# Fitting a nanobody to a hydrophobic patch edged with charge

How does a protein loop grip a surface that is partly oily and partly charged? At this site, helices present hydrophobic side chains, with lysines and acidic residues close by. A binder has to cover the nonpolar surface while compensating any polar group it pulls away from water.

Our target is an indolethylamine N-methyltransferase-like protein from Pelobatidae, possibly a single domain of it, and our binder is a nanobody. Every structure and binding outcome here is computed, with nothing measured.

Target sequence: MSSTDLKYYHEHHFESKQFLDAYCSPKADECLLKDVVENPMNCLQKELITGHIHGDMLIDISIGPNICHLMPICKFFKEITVLKFNDLCITELKKWLNSHEEAYDWSHASNLMLDLEEKSGGKQAIEELLKSKIKRVLKCDLSKDSLTDPIVLPKADCIISAWAMETINKDKNDYIINFRKISSLLKPGGRLILFGSFNVSYYIVAGHKYGAVTYDEEFLRKVLKDEEYLTEVFQVKDRETPTDYVDYEKTVFVIALKQREG

Starting nanobody: QVQLQESGGGLVQPGGSLTLSCAASGYTSELLVSGWFRQAPGKENEGVAAILVDFGFATYADSVKGRFTISRDNAKDTVYLRMNSLKPEDTAIYYCASLYMGPGSPPPSLYWGQGTQVTVSS

Predicted complex (target, then binder):
């Protein structure tokens, strides 16, 4: 049983709407809606209220066309650059950005963000704000030395990554190589925000099995330390209910400060 | 330039209630977080409550949980701190503070009010 029998998110056809339905929507299994949508938004709110996370540019490096994790954080940055590894995910995201009639409906996530007392007609206000902040959506090629090659970006004040590291890496060595590529996009003194999963080996999209790199807390802490990050937040939570879509055991939320050179 | 003005302080008996107001003027950029801090005589400034403005998410110091409530009226550009079951230990100057747009905005990003005195007689 070889890993070469698995599909990979960045290499194969990826049914973007069916990914969203399975993992990010009200149709998702309870643990997935909680762990993929609700918990990331809540974790971000708790950290953003401290006033320490803000800046000029945020880079988002996340699986699929998922944008719900950007809703709580988008106000804290002047602009957002989104990096994707699959063309079908870019197409789906662009439908939403352009208010296409077939765009995915994110109202369940935006409802979590609205202060209904204070905003007339306000359920779409956070979505329009987020759309106005997303200045670029770029396709990444993992075979290149820079994730954005040939485009050169200014270094970001913050990088947020939701489950991309599990899904674009075939093994732990790939993880380290690609972590370094991500880190090179971040300013010294900037912050890295990760949403990840421990001990995952596959996930299901549209009936197809996709590979994910299996790693644990010890590995992640070692990568962060070796790459000279100071961990400010490291929260691990168990999956609470079963799902047939993905074999993860735990989720992890990290905020880590890239140490200054000097 | 944003200016913040507190009101609603005063003298109150233990067990009483007050509502503090923080009105903003000169508001020209995106408000991110608003909160209340207090400073008792001879003590360091301490955070009391904070709110993510458009999301309704709020946090409180352990010493005030269940007794104090922070809220915002966007139509009036005003943040409130409703204080119930007041104790002598709550005696302090209360300051509102508001965080506007992060780096790339003109410094300072954090604006403070002048303070309002709350005195709970023992």
């Amino acid at each position: 049983m070889s890993s070469t029998d698995l599909k990979y998110y960045h290499e194969h056809h990826f049914e973007s709407k069916q990914f969203l339905d399975a993992y990010c929507s009200p149709k998702a299994d309870e643990c997935l809606l909680k762990d993929v949508v609700e918990n990331p938004m809540n974790c971000l709110q708790k950290e953003l209220i401290t006033g320490h996370i803000h800046g000029d540019m945020l880079i988002d490096i996340s699986i699929g066309p998922n944008i719900c994790h950007l809703m709580p954080i988008c106000k804290f940055f002047k602009e957002i650059t989104v990096l994707k590894f699959n063309d079908l995910c870019i197409t789906e995201l662009k439908k939403w950005l352009n208010s296409h009639e077939e765009a995915y409906d994110w109202s369940h996530a935006s409802n979590l963000m609205l202060d209904l007392e204070e905003k007339s007609g306000g359920k779409q206000a956070i979505e329009e704000l987020l759309k106005s902040k997303i200045k670029r959506v770029l396709k990444c090629d993992l075979s290149k030395d820079s994730l954005t090659d040939p485009i050169v970006l200014p270094k970001a004040d913050c990088i947020i990554s939701a489950w991309a590291m599990e899904t674009i890496n075939k093994d732990k060595n790939d993880y380290i190589i690609n972590f370094r590529k991500i880190s090179s996009l971040l300013k010294p003194g900037g912050r890295l925000i990760l949403f990840g999963s421990f001990n995952v080996s596959y996930y299901i999209v549209a009936g197809h099995k996709y590979g994910a790199v299996t790693y644990d807390e010890e590995f992640l802490r070692k990568v962060l330390k070796d790459e000279e990050y100071l961990t400010e937040v490291f929260q691990v939570k168990d999956r609470e209910t079963p799902t047939d879509y993905v074999d993860y055991e735990k989720t992890v939320f990290v905020i880590a400060l890239k140490q200054r050179e000097g | 330039q944003v200016q913040l003005q507190e009101s609603g302080g005063g003298l109150v008996q233990p067990g009483g209630s007050l509502t503090l107001s923080c009105a903003a003027s000169g508001y020209t950029s995106e408000l991110l977080v608003s909160g209340w801090f207090r400073q008792a005589p001879g003590k360091e400034n301490e955070g009391v409550a904070a709110i993510l403005v458009d999301f309704g998410f709020a946090t409180y110091a352990d010493s005030v949980k269940g007794r104090f409530t922070i809220s915002r009226d966007n139509a009036k550009d005003t943040v409130y701190l409703r204080m119930n079951s007041l104790k002598p230990e709550d005696t302090a100057i209360y300051y509102c503070a508001s965080l506007y747009m992060g780096p790339g905005s003109p410094p300072p990003s954090l604006y403070w009010g002048q303070g309002t005195q709350v005195t709970v007689s023992s």

Numbering runs sequentially along each chain and follows no antibody scheme. A script picks the replacements, and each variant is built from and compared with the parent sequence, meaning the best design so far.

## 1. P106G

We begin in CDR3 with P106G, which outperforms the starting sequence in silico. The proline has no steady contact with the target, and the glycine only grazes target K78. Nearby, however, binder G102 gains a backbone hydrogen bond to that lysine. Proline restricts the backbone, so removing it may let the loop settle against the target. We carry G106 forward.

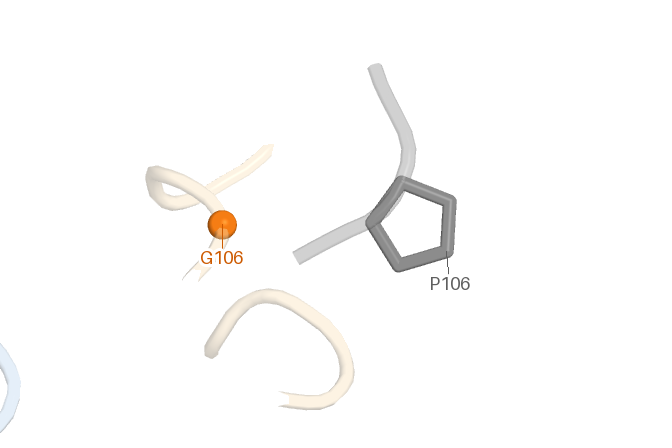
P106G, with the old binder laid onto the new pose, the old side chain gray and the new residue orange; target residues, blue in close-ups, are too distant to be drawn. The close-ups each come from a single predicted structure, whose polar contacts are dashed; the discussion ignores those that don't recur across predictions.

## 2. I51M/F55Y/A58K

The CDR2 variant I51M/F55Y/A58K outperforms the parent sequence in silico. Binder F55 rests against target M113 and I126. Tyrosine keeps an aromatic ring, now against target P72, K75 and M113, and adds a hydroxyl that hydrogen-bonds to the backbone of target M71. Position 58 trades a faint contact with target I49 for salt bridges to target D115 and E117, while position 51 stays marginal.

Backbone hydrogen bonds also appear from binder V53 to target K75 and from binder G56 to target M113. The added polar pairing plausibly helps, but we cannot divide the credit. All three replacements are kept.

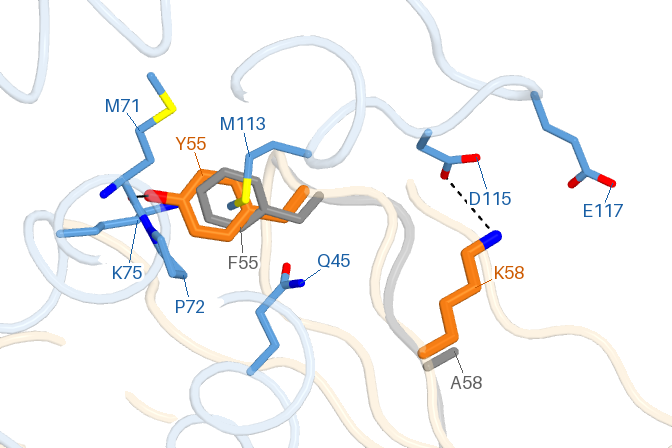
F55Y/A58K with target M71, P72, K75, M113, D115 and E117.

## 3. Y55P/G102S/S105L

With Y55P/G102S/S105L, the design underperforms heavily in silico. It cannot be placed reliably on the target, so we can reason only from the parent sequence. There, CDR3 residues G102 and S105 contact target K78 and D56, and Y55 contributes both its ring and its hydroxyl. Proline supplies neither and constrains CDR2, making it a likely suspect, though it is not tested alone.

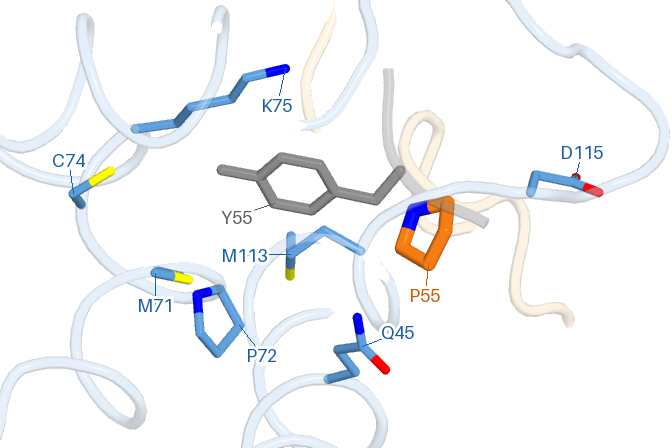
Y55P with target M71, P72, K75 and M113.

## 4. S109H

S109H performs about level with the parent sequence in silico. Neither serine nor histidine makes a lasting target contact from this CDR3 position, which probably explains the indifference. Serine stays.

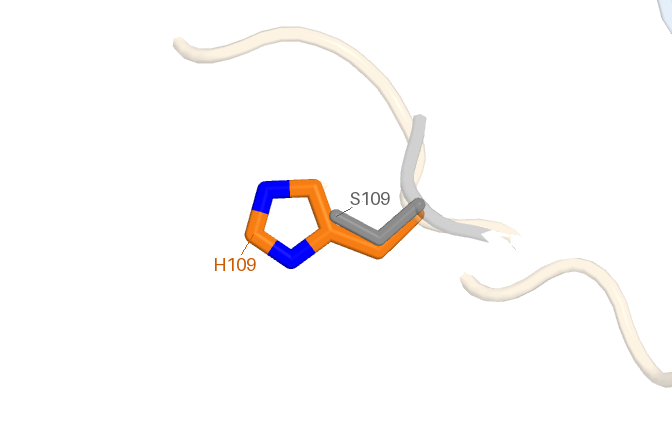
S109H, with no target residue near enough to be drawn.

## 5. L99I

For L99I, also in CDR3, the computed result is essentially unchanged. Leucine brushes target G51, isoleucine brushes target I49, T50 and G51, and binder G106 gains a backbone hydrogen bond to target H54. These additions bring no clear advantage. The two hydrophobic isomers seem interchangeable, and we keep leucine.

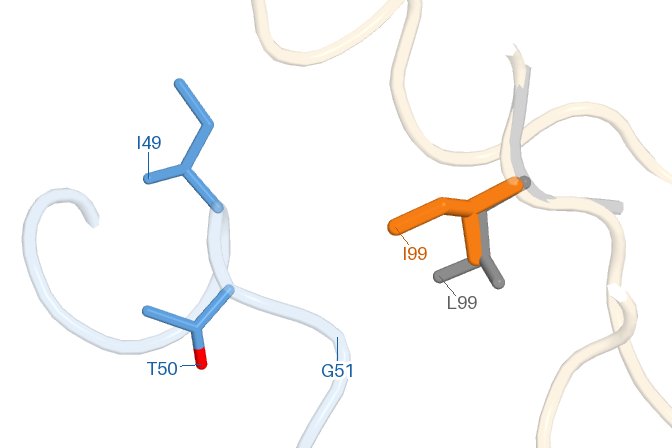
L99I with target I49, T50 and G51.

## 6. G56Y

Back in CDR2, G56Y underperforms in silico. The tyrosine preserves the glycine's backbone-to-backbone hydrogen bond with target M113 and adds contact with target L114, so the contacts do not explain the setback. Perhaps this turn prefers a geometry that glycine adopts more easily. The parent sequence stands.

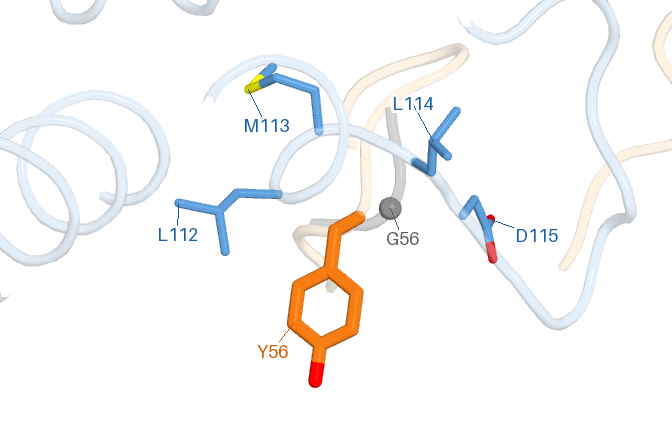
G56Y with target L112, M113, L114 and D115.

## 7. G104M

G104M roughly ties with the parent sequence in silico. This CDR3 glycine makes a backbone hydrogen bond to target K78, whereas methionine lies against target D56 and K78. Binder P103 now bonds to that lysine through its backbone, and binder S105 bonds to the aspartate. The loop appears to exchange one arrangement for an equivalent one, and we retain glycine.

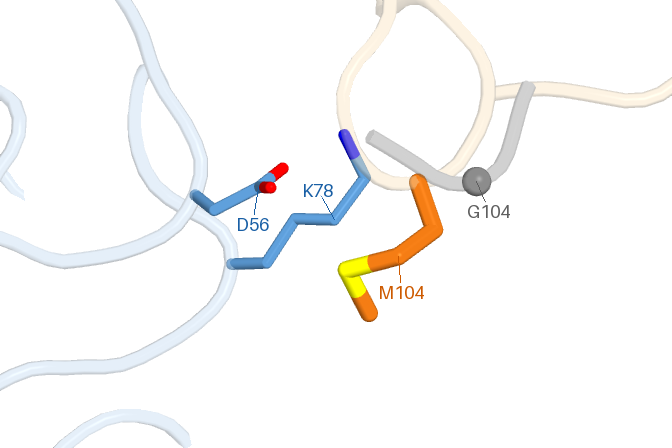
G104M with target D56 and K78.

## 8. V53A/Y55R/F57Y

V53A/Y55R/F57Y, all in CDR2, underperforms by a wide margin in silico. The nanobody shifts on the target. R55 reaches target P72 and L116 but gives up the tyrosine's contacts with target M71, K75 and M113. Binder positions 31 and 53 lose their backbone hydrogen bonds to target K75, and binder G56 loses its bond to target M113.

Y57 keeps the phenylalanine's contacts with target Q45, K46 and I49. That points tentatively to the other two replacements, and none of the three is retained.

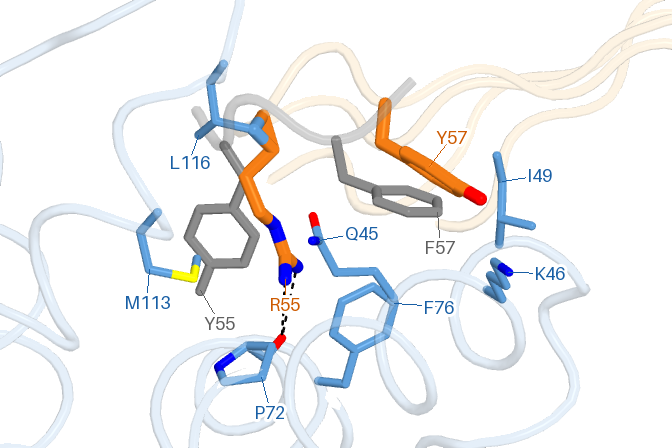
Y55R/F57Y with target Q45, K46, I49, P72, M113 and L116.

## 9. E30W/D54F

Exchanging two acids for aromatics, E30W/D54F underperforms the parent sequence in silico. In CDR1, E30 lies against target K75, while tryptophan finds no stable partner. In CDR2, phenylalanine still touches that lysine but cannot form the aspartate's salt bridge. Removing negative charge around a target lysine could be the cost, although either replacement might be responsible. Both acids stay.

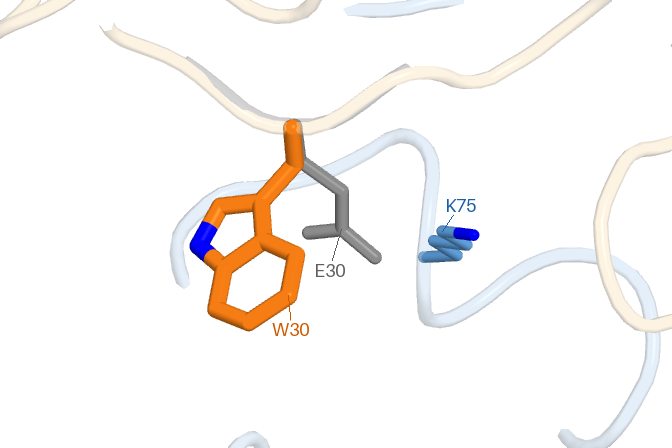
E30W with target K75.

## 10. L52F/F57L/G102D

In silico, L52F/F57L/G102D underperforms severely, and no trustworthy binding arrangement emerges. In the parent sequence, L52 fits against target Q45, L48, I49 and F76, and F57 covers target Q45, K46 and I49. Enlarging one and shrinking the other may spoil the fit even though both remain hydrophobic. Aspartate might also disturb the backbone bond from binder position 102 to target K78. We discard the variant.

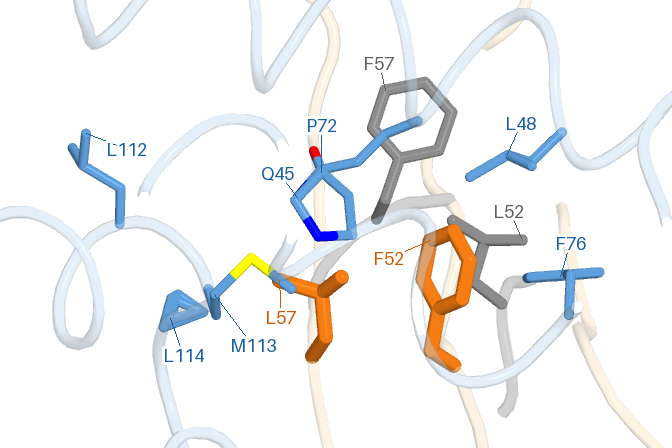
L52F/F57L with target Q45, L48, P72, F76 and M113.

## 11. L32Y/G56L/L99G

L32Y/G56L/L99G, one replacement in each CDR, greatly underperforms in silico. Its placement is too uncertain for us to read contacts. Tyrosine may crowd the space where binder L32 meets target K75 and F76. Position 56 again loses its glycine, and position 99 loses its side chain beside target G51. Any of these could contribute, and the parent sequence is unchanged.

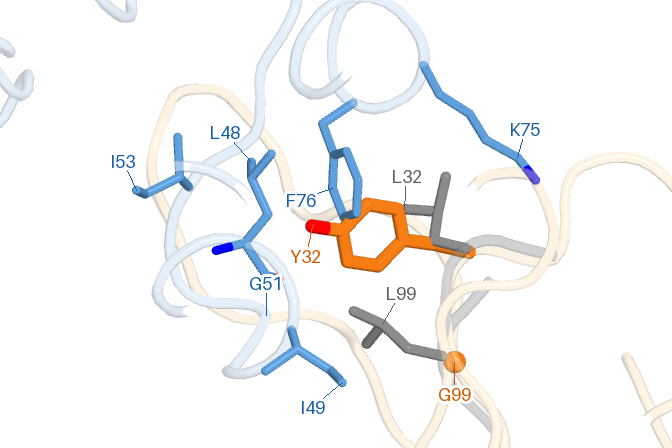
L32Y/L99G, with the variant laid onto the earlier design's pose, beside target I49, G51, K75 and F76.

## 12. V33L/V53D/T59F

Next comes V33L/V53D/T59F, which underperforms sharply in silico and yields no dependable complex. Binder V33 in CDR1 and T59 in CDR2 both sit against target I49, with V33 also meeting target F76, so larger side chains may not fit. V53D adds a charge where the binder backbone bonds to target K75. These explanations remain inferences, and we keep none of the replacements.

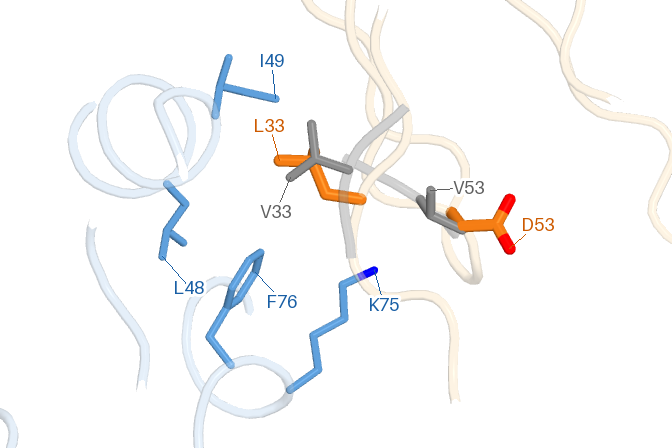
V33L/V53D with target L48, I49, K75 and F76.

## 13. L99D

The single replacement L99D underperforms drastically in silico. The prediction no longer settles on a convincing complex, which leucine's faint contact with target G51 hardly explains. Since isoleucine is tolerated, the position may need hydrophobic bulk to support CDR3, or it may be a costly place to bury a charge. Leucine remains.

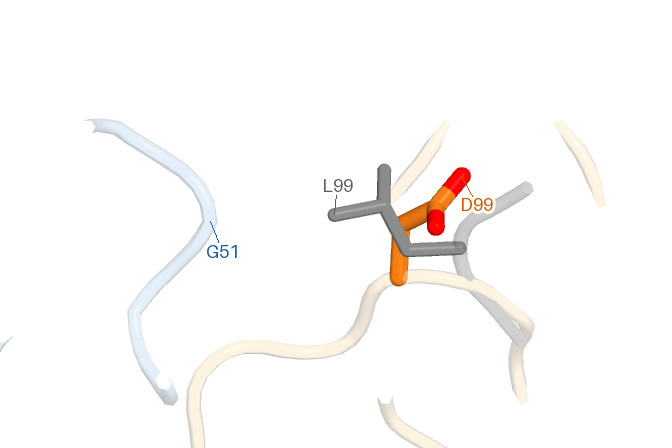
L99D, with the variant laid onto the earlier design's pose, beside target G51.

## 14. L31S/S105R

L31S/S105R outperforms the parent sequence in silico. In CDR1, serine preserves the hydrogen bond to target K75, which comes from the binder's backbone. In CDR3, arginine keeps the contact with target D56 and reaches target E79 to form a salt bridge. Binder G106 gains a backbone hydrogen bond to target D56, while binder M101 loses contact with target F77.

A long cationic side chain suits these acidic neighbors, though its effect is not separated from that of L31S. Both replacements go forward.

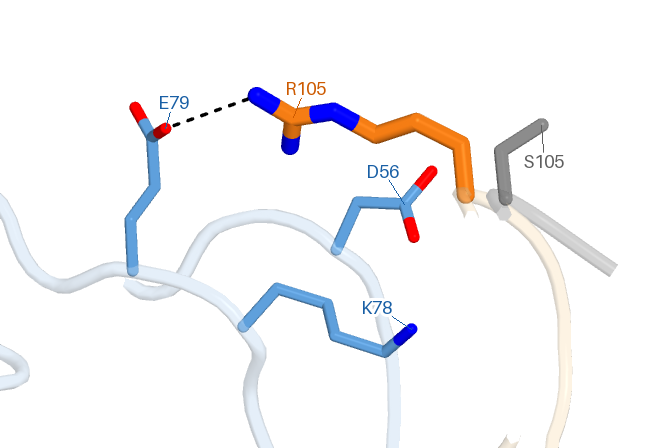
S105R with target D56, K78 and E79.

## 15. L52I/F57Y/G102S

With L52I/F57Y/G102S, we have a variant that outperforms in silico. I52 holds target Q45, I49 and F76 but releases L48. Y57 retains target Q45, K46 and I49, and S102 retains the backbone bond to target K78. Elsewhere, binder Y55 gains a hydrogen bond to the backbone of target P72, and binder D54 loses its salt bridge to target K75.

A subtle reseating of CDR2 may explain the gain, and all three replacements are adopted. Notice that F57Y and G102S each appear earlier in a variant that fares badly: a poor combination does not condemn every member.

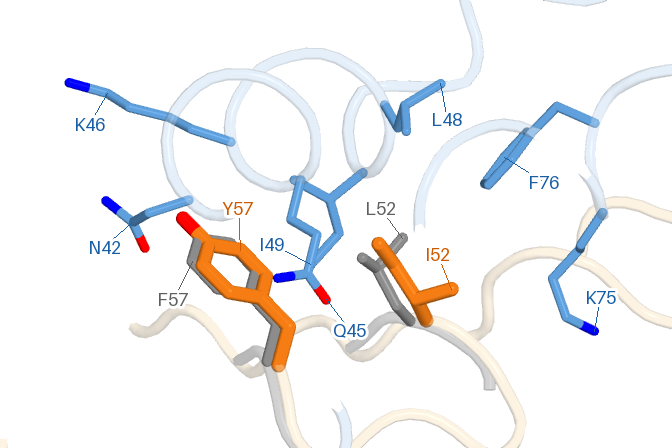
L52I/F57Y with target Q45, K46, L48, I49 and F76.

## 16. Y55N/R105Y/P108M

Y55N/R105Y/P108M strongly underperforms the parent sequence in silico. The nanobody moves, and N55 bonds to target Q45 and D115 in place of the tyrosine's partners, M71 and P72. In CDR3, R105, by now paired with target D56, gives way to a tyrosine that merely skims target K78. M108 keeps the proline's contact with target H54 and adds F76.

Meanwhile, binder I52 leaves target F76, and binder S31 and V53 lose their backbone bonds to target K75. The new contacts apparently cannot offset these losses, so we reject the variant.

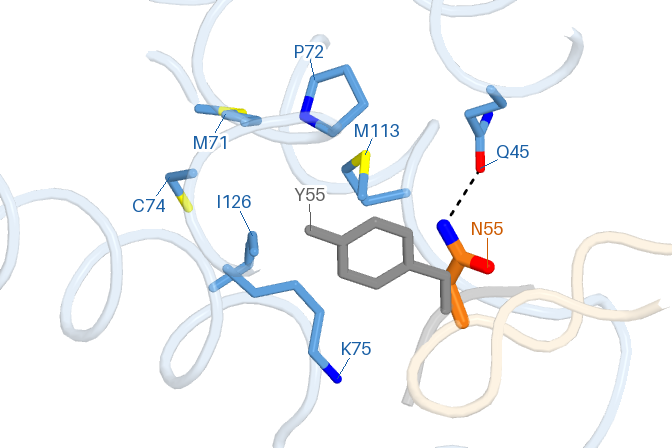
Y55N with target Q45, M71, P72, K75, M113 and I126.

## What the predictions favor

The best design is variant 15, which carries L31S/I51M/L52I/F55Y/F57Y/A58K/G102S/S105R/P106G. It far outperforms the start in silico, and its interface is predicted with confidence.

Final nanobody: QVQLQESGGGLVQPGGSLTLSCAASGYTSESLVSGWFRQAPGKENEGVAAMIVDYGYKTYADSVKGRFTISRDNAKDTVYLRMNSLKPEDTAIYYCASLYMSPGRGPPSLYWGQGTQVTVSS

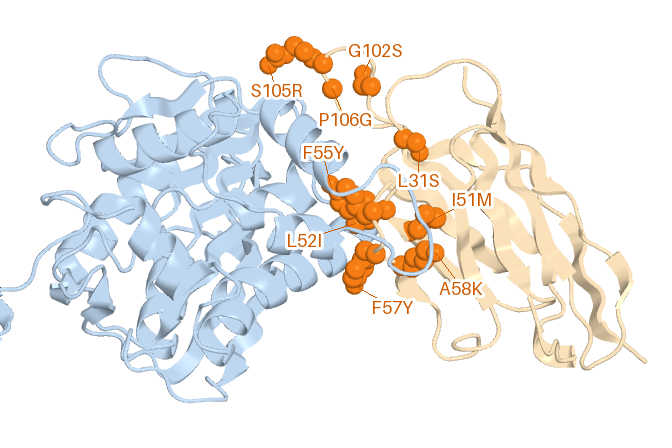
The whole final complex, with the target pale blue, the binder pale orange and side chains that differ from the start as orange spheres.

So what does this target want? Over target I49 and F76, the predictions favor modestly sized, mostly nonpolar side chains: binder L32, V33, A50, I52 and T59, flanked by an aromatic ring at 57. They favor tyrosine at binder position 55, with its ring against target P72 and M113 and its hydroxyl bonded to the target backbone.

Around that core, the favored design sets positive residues opposite target acids, pairing binder K58 with target D115 and binder R105 with target D56. Its backbone also takes part, bonding from positions 31 and 53 to target K75, from 102 and 104 to target K78, and from glycines 56 and 106 to target M113 and D56, respectively.

The clearest things to avoid, each tested alone, are aspartate at binder position 99 and tyrosine at 56. With less certainty, because the replacements come in groups, the predictions also disfavor losing the aromatic ring at 55, enlarging the core side chains, and exchanging both acids at 30 and 54 for aromatics.